Side-chain swaps in a nanobody against a Flavobacteriales nitroreductase domain

The starting design was a 126-residue nanobody (VHH), modelled against a largely helical surface of a nitroreductase domain-containing protein from Flavobacteriales.

Target sequence: MAMSLLQLAQKRHSPRAFNGTPLAWDDLANGFEAARLSSSSYNNQPWRFVVALRGEAGFDALLGTANPSNRTWMKDAGAIVGVMSSKILQKTGEKDHAAMLGVGMAVGAMELAFVESGLASMQAGGFDRKAFVELLQLPDHIAPLSLLAVGRLPDGQGHTAKDRMAMADIAFKVGDTIR

Starting nanobody: QVQLVESGGGLVQPGGSLRLSCAASGFTFSSGRFAFTGWFRQAPGQGLEAVAAIFRIVDVTYYADSVKGRFTISRDNSKNTLYLQMNSLRAEDTAVYYCAAVKSLLGLGNPEPNYWGQGTLVTVSS

Structure prediction before any mutation:
């Protein structure tokens, strides 16, 4: 029986390590489809992704943009995804003020779909954005947001559930004191 | 005008060594103008394979799994020349080797060259 959305969310965690098993495009396809189907303001679909698979020259190039502390765990991923956003509304060329919200929703869906596919993933925000832009010759309206490492876990890697704020601390009725 | 000229190919016995050179004009290897500068090879009846590269922007060196530990890419900025030192050569290394430059990694898989030279033949007799 397929896992429910809550079961996938409960299973998803940031891995401590990957096992170095290469991935193919087909291993990632459902994650990209989940992202593609995400909602966005004005249906602007601001998310953009670049993929480098372990064993390809592009994998080493993208890994090279990561800060040294992030390289220690990312180096064993099966793939690295460059997560990017359009800065503009397609129809007008004006700034898309909701772009990062839209990309966040798409990556959230992507990560859950990876869990469903038996994969783990983790984003790194510590990377050289200028080098990333130069390596890919990104157009001015596209900005890098994160590197998303995707891979399989080592045998026997357990995880401890992270502490979560109580429901009452994140969801308030109008009129409640917000903290 | 970007030009790349390879030299140093030839016939060698298995286990032997060769050093390939690539002289560049119209740009400098040290400049970071290209995302990728390095070597591709094409064996008879096969597609191009990226063999070794320098990603100058991030100061990273790449090697294909098939050549790791045996081949070394380097450059001499004073001569504007890229080298491929090939040691412990095997019959499967027989190919035409191309020095190449790739402008951008957009749409990544293995990069396709924007510029490449005429190629230099390496034959490893078995």
């Amino acid at each position: 029986m397929a896992m429910s959305l809550l079961q996938l969310a409960q299973k998803r965690h940031s891995p401590r390590a990957f096992n170095g098993t290469p991935l193919a495009w087909d291993d990632l396809a459902n994650g990209f489809e989940a992202a593609r189907l995400s909602s966005s303001s004005y249906n602007n679909q601001p998310w953009r992704f670049v993929v480098a698979l372990r064993g390809e020259a592009g994998f080493d190039a993208l890994l090279g943009t990561a800060n040294p502390s992030n390289r220690t765990w990312m180096k064993d991923a099966g793939a690295i995804v460059g997560v990017m956003s359009s800065k503009i509304l397609q129809k007008t060329g004006e700034k898309d003020h909701a772009a990062m919200l839209g990309v966040g929703m798409a990556v959230g869906a992507m990560e859950l779909a990876f869990v469903e596919s038996g994969l783990a993933s983790m984003q790194a925000g510590g990377f050289d954005r200028k080098a990333f832009v130069e390596l890919l010759q990104l157009p001015d309206h596209i900005a890098p947001l994160s590197l998303l490492a995707v891979g399989r876990l080592p045998d026997g890697q357990g995880h401890t559930a992270k502490d979560r704020m109580a429901m009452a601390d994140i969801a308030f009725k109008v009129g409640d004191t917000i903290r | 005008q970007v030009q790349l000229v390879e030299s140093g190919g030839g016939l060698v016995q298995p286990g032997g060594s060769l050093r390939l050179s690539c002289a560049a004009s119209g740009f400098t290897f040290s400049s970071g103008r290209f995302a990728f500068t390095g070597w591709f090879r094409q064996a008879p009846g096969q597609g191009l394979e990226a063999v070794a590269a320098i990603f100058r922007i991030v100061d990273v060196t790449y090697y294909a799994d098939s050549v790791k530990g045996r081949f070394t890419i380097s450059r001499d900025n004073s001569k504007n020349t890229l080298y491929l030192q090939m040691n412990s050569l095997r019959a499967e290394d027989t190919a035409v080797y191309y020095c190449a430059a790739v402008k951008s990694l957009l749409g990544l898989g293995n990069p396709e060259p924007n510029y490449w030279g005429q190629g230099t033949l390496v034959t490893v007799s078995s």

Every structure and binding outcome here came from computation, and none from experiment. Residues are numbered sequentially along each chain, without an antibody numbering scheme.

The binder's CDR2 lay across the helices. Its F55 rested on target A57 and A61, V58 on target G64, T65 and L135, and I57 on target A131, E134 and L135. Further along, binder V60 met target D60, and Y62 covered target E56, A57 and D60. In CDR3, L105 leaned on target L135 and formed a main-chain hydrogen bond with it, S104 bonded to the backbone of target L136 beside Q137, and L108 sat on target G58. CDR1 added A35, also against target L135. Each mutant was built on and compared with the best design so far, the current lead.

1. Applied to the starting design, L105W and G109R were predicted to disfavor binding strongly. Binder L105 had been hydrogen-bonded and packed against target L135, while G109 only grazed target E56. The mutant could not be placed reliably, so there were no new contacts to read. An indole may have been too bulky to let the two backbones meet, but replacing a flexible glycine could also have disturbed CDR3.

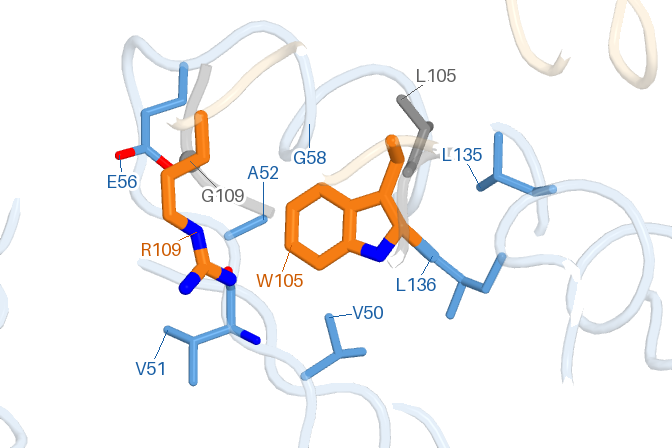
The L105W and G109R swaps, with old side chains in gray, new ones in orange, and target residues including E56, L135 and L136 in blue. Each close-up shows one of several predicted models, with close polar atoms joined by dashes; the description keeps to bonds found in a majority of the models.

2. After L105K and N110R, the modelled binder held the target far more loosely than the starting design did. Binder N110 had made no steady contact, and the mutant found no convincing orientation. Suspicion again fell on losing the leucine beside target L135, a nonpolar neighbour ill suited to lysine's charge, although position 105 was never changed alone.

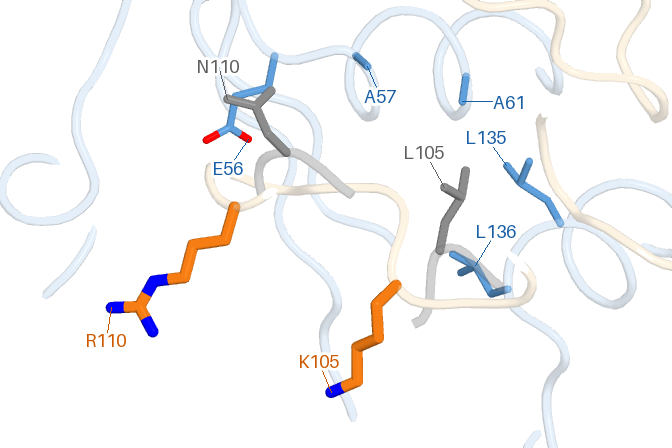
The L105K and N110R swaps, with target E56, A57, A61, L135 and L136.

3. The model suggested that V60T left affinity about where it was. Valine had simply rested on target D60, whereas threonine, similar in shape but carrying a hydroxyl, hydrogen-bonded to that residue's backbone and lay against target G64. Elsewhere, binder R56 gained a salt bridge to target E134, and binder F36 and F55 reached target A57 and D60, respectively. However, binder A35 left target L135, and S104 let go of target L136 and Q137. Gains and losses apparently cancelled, and the starting design remained the lead.

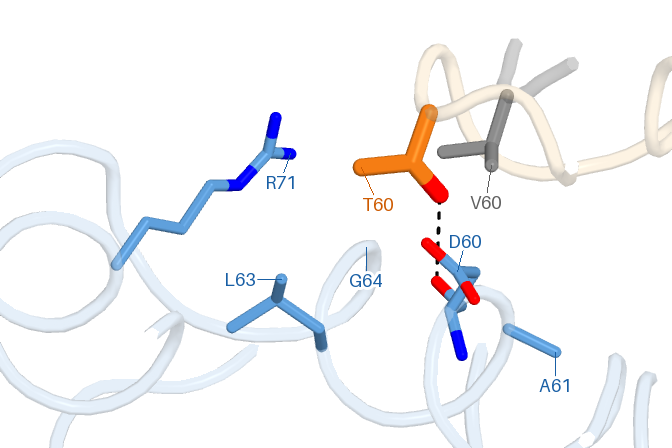
The V60T swap, with target D60, A61, G64 and R71.

4. For I57S with V60T, the computed change in binding was an increase, and this mutant became the current lead. Binder I57 had spanned target A131, E134 and L135; serine kept the A131 contact and hydrogen-bonded to E134. Binder T60 again bonded to the backbone of target D60, and R56 now bonded to the backbone of target E134 and L135, while the binder's A35 and S104 contacts were again lost. Since V60T alone had been neutral, I57S seemed to make the difference, at least alongside threonine. A small hydroxyl plausibly suited the glutamate better than a branched hydrocarbon did.

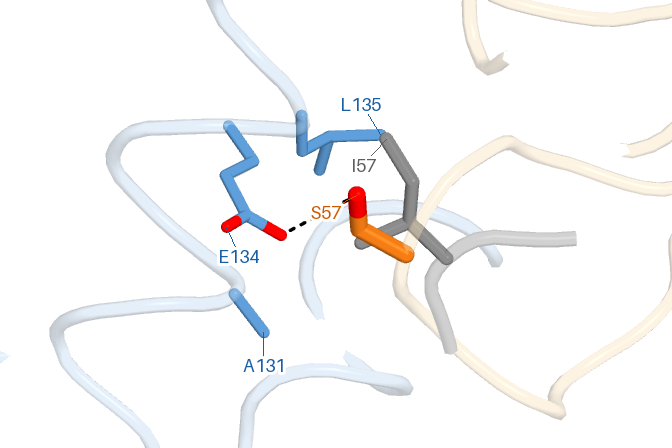
The I57S swap, with target A131, E134 and L135.

5. Under G32P and R56T, the predicted interface became weaker. Binder R56 had hydrogen-bonded to the backbone of target E134 and L135 and lain along L135 and Q137, but the much shorter threonine made no lasting contact. Proline, replacing a glycine that had not engaged the target, only brushed target E134. Binder V58 regained target L135, which was apparently too little to offset the arginine's lost bonds or any cost of stiffening CDR1.

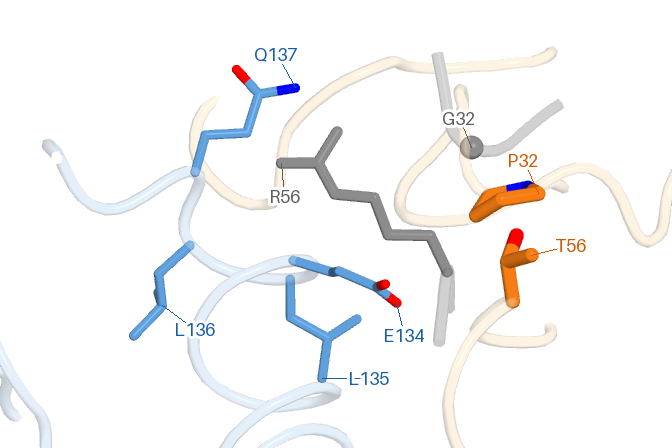
The R56T and G32P swaps, with target E134, L135, L136 and Q137.

6. With R56F alone, predicted affinity was compromised. The arginine's hydrogen bonds to the target backbone gave way to a glancing contact with target E134. Binder F36 picked up target A57, and S104 target Q137, without making up the loss. A phenyl ring cannot donate hydrogen bonds to carbonyls, so arginine's value in this lead probably lay in its polar tip more than its bulk.

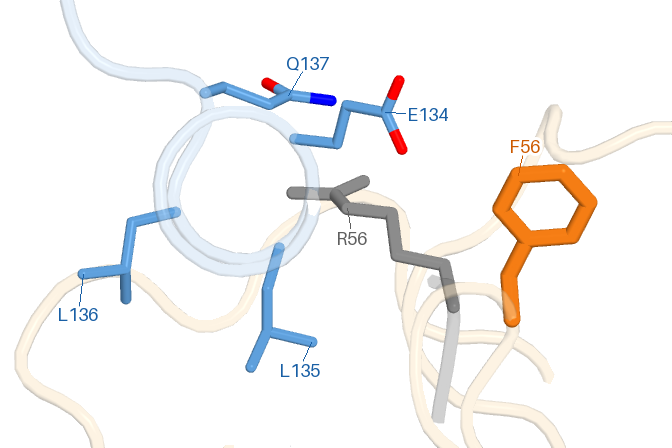
The R56F swap, with the target stretch from E134 to Q137.

7. Introduced together into the current lead, F55S, T60N and T61V heavily disfavored binding in the model. Binder F55 had covered target A57, D60 and A61, T60 had bonded to the backbone of target D60, and T61 had only skimmed that aspartate. No dependable complex emerged. Removing an aromatic ring from a pair of helical alanines was a plausible cause, but the three swaps could not be separated.

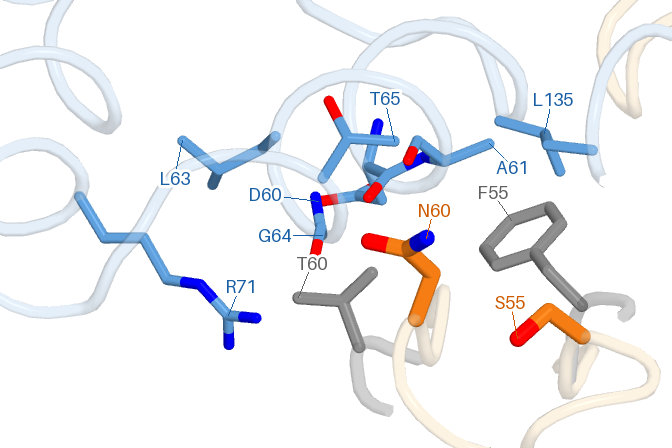
The T60N and F55S swaps, overlaid on the earlier design's pose, with target residues including D60, A61, G64 and T65.

8. After S57G and Y62H, the binder was expected to grip less tightly than the current lead. Glycine lost the serine's hydrogen bond to target E134 and scarcely reached target A131. Binder Y62 had lain over target E56 and A57, while histidine sat on target A57 and D60 and hydrogen-bonded to the latter. That new bond seemed not to repay the loss of the serine hydroxyl, the larger ring, or both.

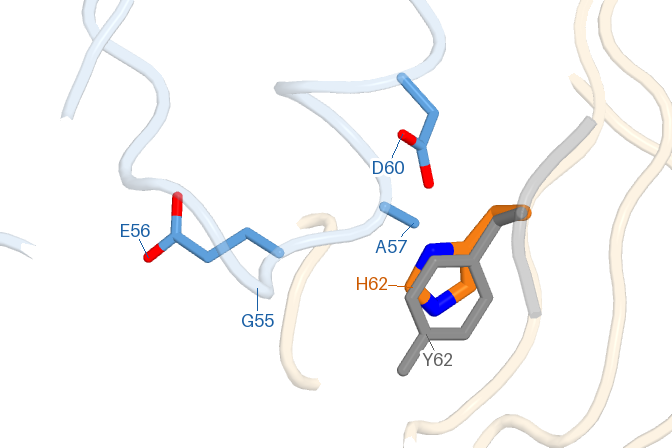
The Y62H swap, with target G55, E56, A57 and D60.

9. The model indicated that V58T left affinity far lower than before. Binder V58 had nestled against target G64 and T65, and the mutant had no trustworthy placement. Threonine is nearly the same size as valine, so this single swap pointed to polarity. A helical glycine leaves a shallow hollow that a methyl group can fill, and a hydroxyl there may have had to shed water without finding a partner.

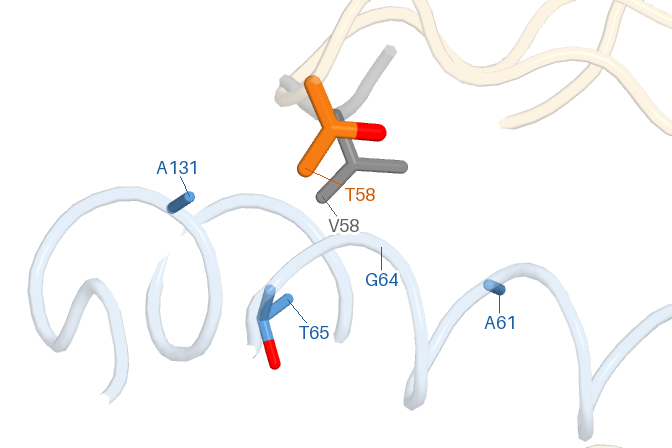
The V58T swap, with target A61, G64, T65 and A131.

10. For A35V, Y62I and L108R, the predicted change in binding was a large decrease. Binder Y62 had rested on target E56 and A57, whereas A35 and L108 had been only marginally in touch with target L135 and G58, respectively. The mutant's position on the target was unresolved. Trading the flat tyrosine for a branched side chain altered the most substantial of these contacts, though either accompanying swap could have contributed.

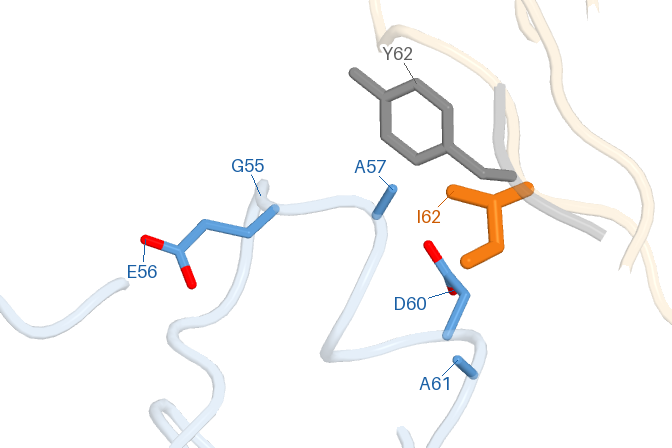
The Y62I swap, superposed on the earlier design's pose, with target G55, E56, A57, D60 and A61.

11. Under G32K, R56T and G107L, the modelled interface became stronger, and all three swaps were carried forward. Where binder G32 had made no steady contact, lysine lay against target E134 and formed a salt bridge with it, albeit near the like charge of target K130. Binder T56 again gave up the arginine's backbone bonds, and position 107 stayed unengaged before and after. Meanwhile, binder A35, S57 and V58 all closed onto target L135. Because R56T had fared worse alongside G32P, the lysine was an attractive explanation, but an indirect effect of G107L could not be excluded.

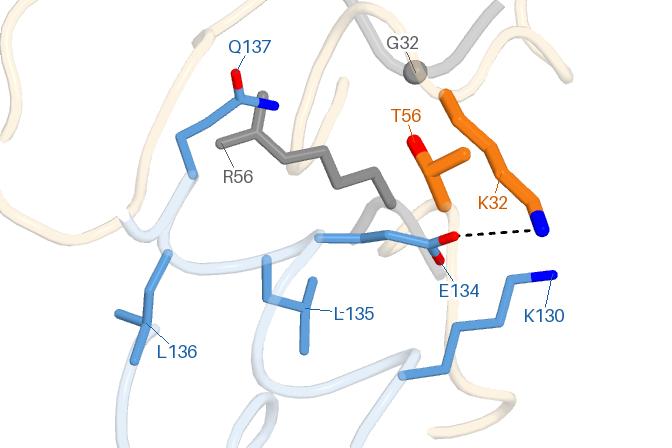
The R56T and G32K swaps, with target K130, E134, L135 and Q137.

12. With R33S, V58T and T60V, computed affinity was severely compromised. In the current lead, binder V58 had contacted target G64, T65 and L135, T60 had bonded to the backbone of target D60, and R33 had just grazed target Q137. No reliable binding mode remained. V58T had been very damaging by itself in the previous lead and may have sufficed here; valine and threonine were apparently not interchangeable between binder positions 58 and 60.

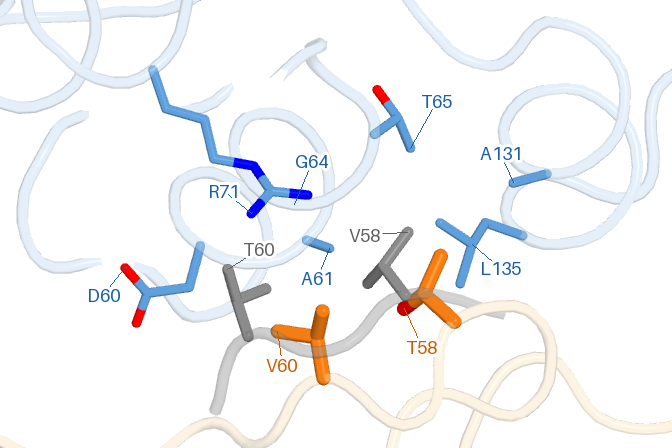
The V58T and T60V swaps, with target residues including D60, G64, T65 and L135.

13. Applied to the current lead, V58T, T60Y and K103Q were predicted to disfavor binding sharply. Binder V58 and T60 had both sat against target G64, while K103 had been at the fringe of target L135 and Q137. The mutant could not be oriented with any certainty. V58T was again the likely culprit, and a tyrosine may also have crowded the spot where threonine had reached the helix backbone.

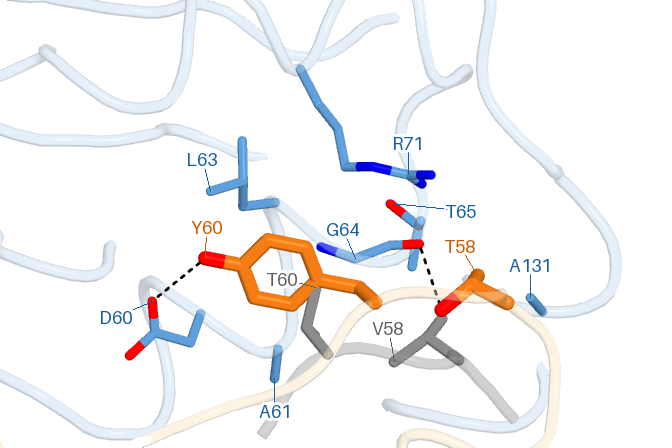
The V58T and T60Y swaps, with target residues including D60, G64, T65 and R71.

14. After G109N, the binder was predicted to hold on more tightly, and this mutant took over as the current lead. Neither glycine nor asparagine made a steady target contact, and the only change noted elsewhere was that binder S57 left target L135. The contacts did not explain the gain. Asparagine might have restricted the shape of CDR3, but that was conjecture.

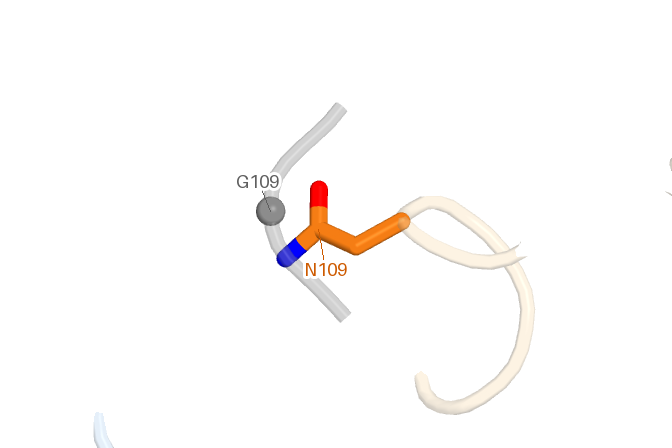
The G109N swap, with no target residue near enough to be drawn.

15. According to the model, F29L left affinity lower than before. This CDR1 position had no persistent target contact with either side chain, so the interface offered no explanation. A phenylalanine here often tucks into the body of a nanobody, and the smaller leucine may have supported the loop less well.

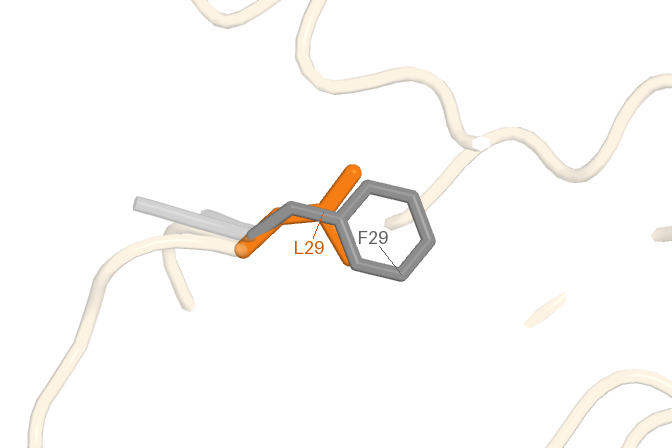
The F29L swap, with no target residue close enough to appear.

16. For R33K with V58M, the computed change in binding was a steep decrease. Binder R33 had been peripheral, just reaching target Q137, while V58 had been seated on target G64 and T65. The mutant yielded no credible complex. As R33K preserved the charge, methionine seemed the likelier cause, perhaps being too long for so close an approach to the helix. If so, position 58 needed compactness as well as nonpolar character.

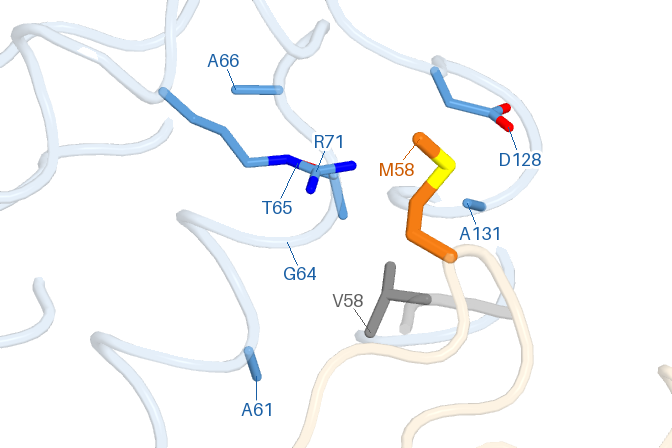
The V58M swap, with target residues including G64, T65, R71 and A131.

17. Under T60V and Y62R, the predicted interface became far weaker. Binder T60 had hydrogen-bonded to the backbone of target D60, and Y62 to that of target G55 while covering target E56, A57 and D60. Arginine might have looked a natural match for those acidic residues, yet the mutant had no well-defined seat on the target. Losing the ring and both hydroxyls probably outweighed any charge attraction, though the blame could not be divided between the swaps.

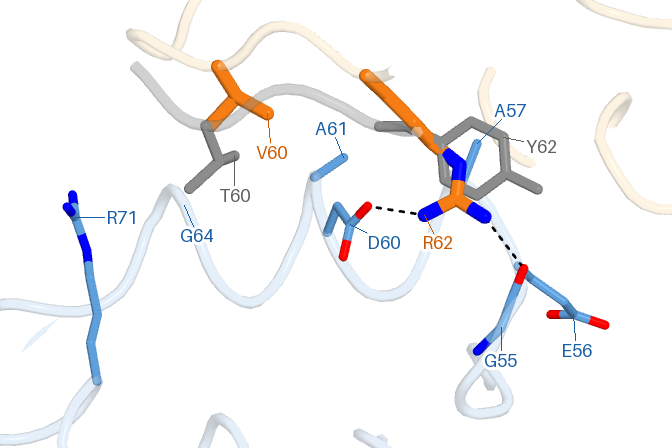
The Y62R and T60V swaps, with target residues including G55, E56, A57, D60 and G64.

The best design overall was mutant 14, carrying G32K, R56T, I57S, V60T, G107L and G109N. Its predicted binding was far better than that of the starting design, and its interface was modelled with moderate confidence.

Final nanobody: QVQLVESGGGLVQPGGSLRLSCAASGFTFSSKRFAFTGWFRQAPGQGLEAVAAIFTSVDTTYYADSVKGRFTISRDNSKNTLYLQMNSLRAEDTAVYYCAAVKSLLLLNNPEPNYWGQGTLVTVSS

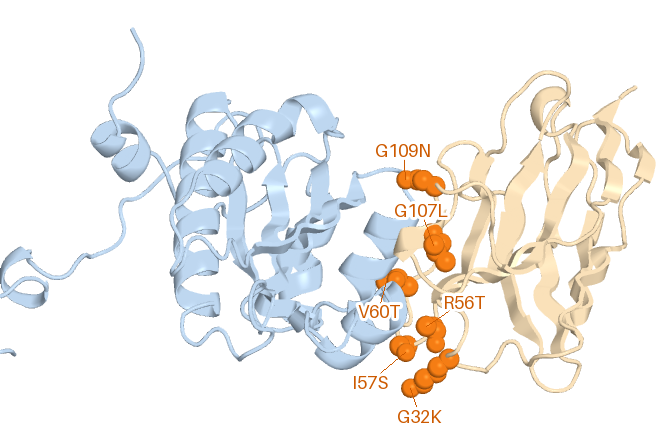
The whole final complex, with the target in pale blue, the binder in pale orange and the side chains that differ from the start as orange spheres.

The predictions favored a binder whose CDR2 fitted closely against the target's helices. That meant a compact, nonpolar valine at binder position 58 over target G64 and T65, with aromatic rings at binder positions 55 and 62 around target A57 and D60, although those rings were only ever replaced alongside other swaps. Small hydroxyl side chains were favored where they had partners: binder S57 with target E134, accompanied by T60 with the backbone of target D60. Binder D59 added a salt bridge to target R71 in the final model. In CDR3, S104 and L105 hydrogen-bonded to the target backbone at L136 and L135, while binder L105 and L106 supplied nonpolar cover there.

Around that core, the predictions favored binder N109 and the combination of K32, T56 and L107, for less certain reasons; the final model showed K32 near target K130 but no longer showed its salt bridge to target E134. They argued against a polar side chain, and probably a long one, at binder position 58, against trimming F29 to leucine, and against removing R56 without compensation elsewhere. On the weaker evidence of combined swaps, they also disfavored a bulky or charged replacement for binder L105 and the loss of the rings of F55 and Y62.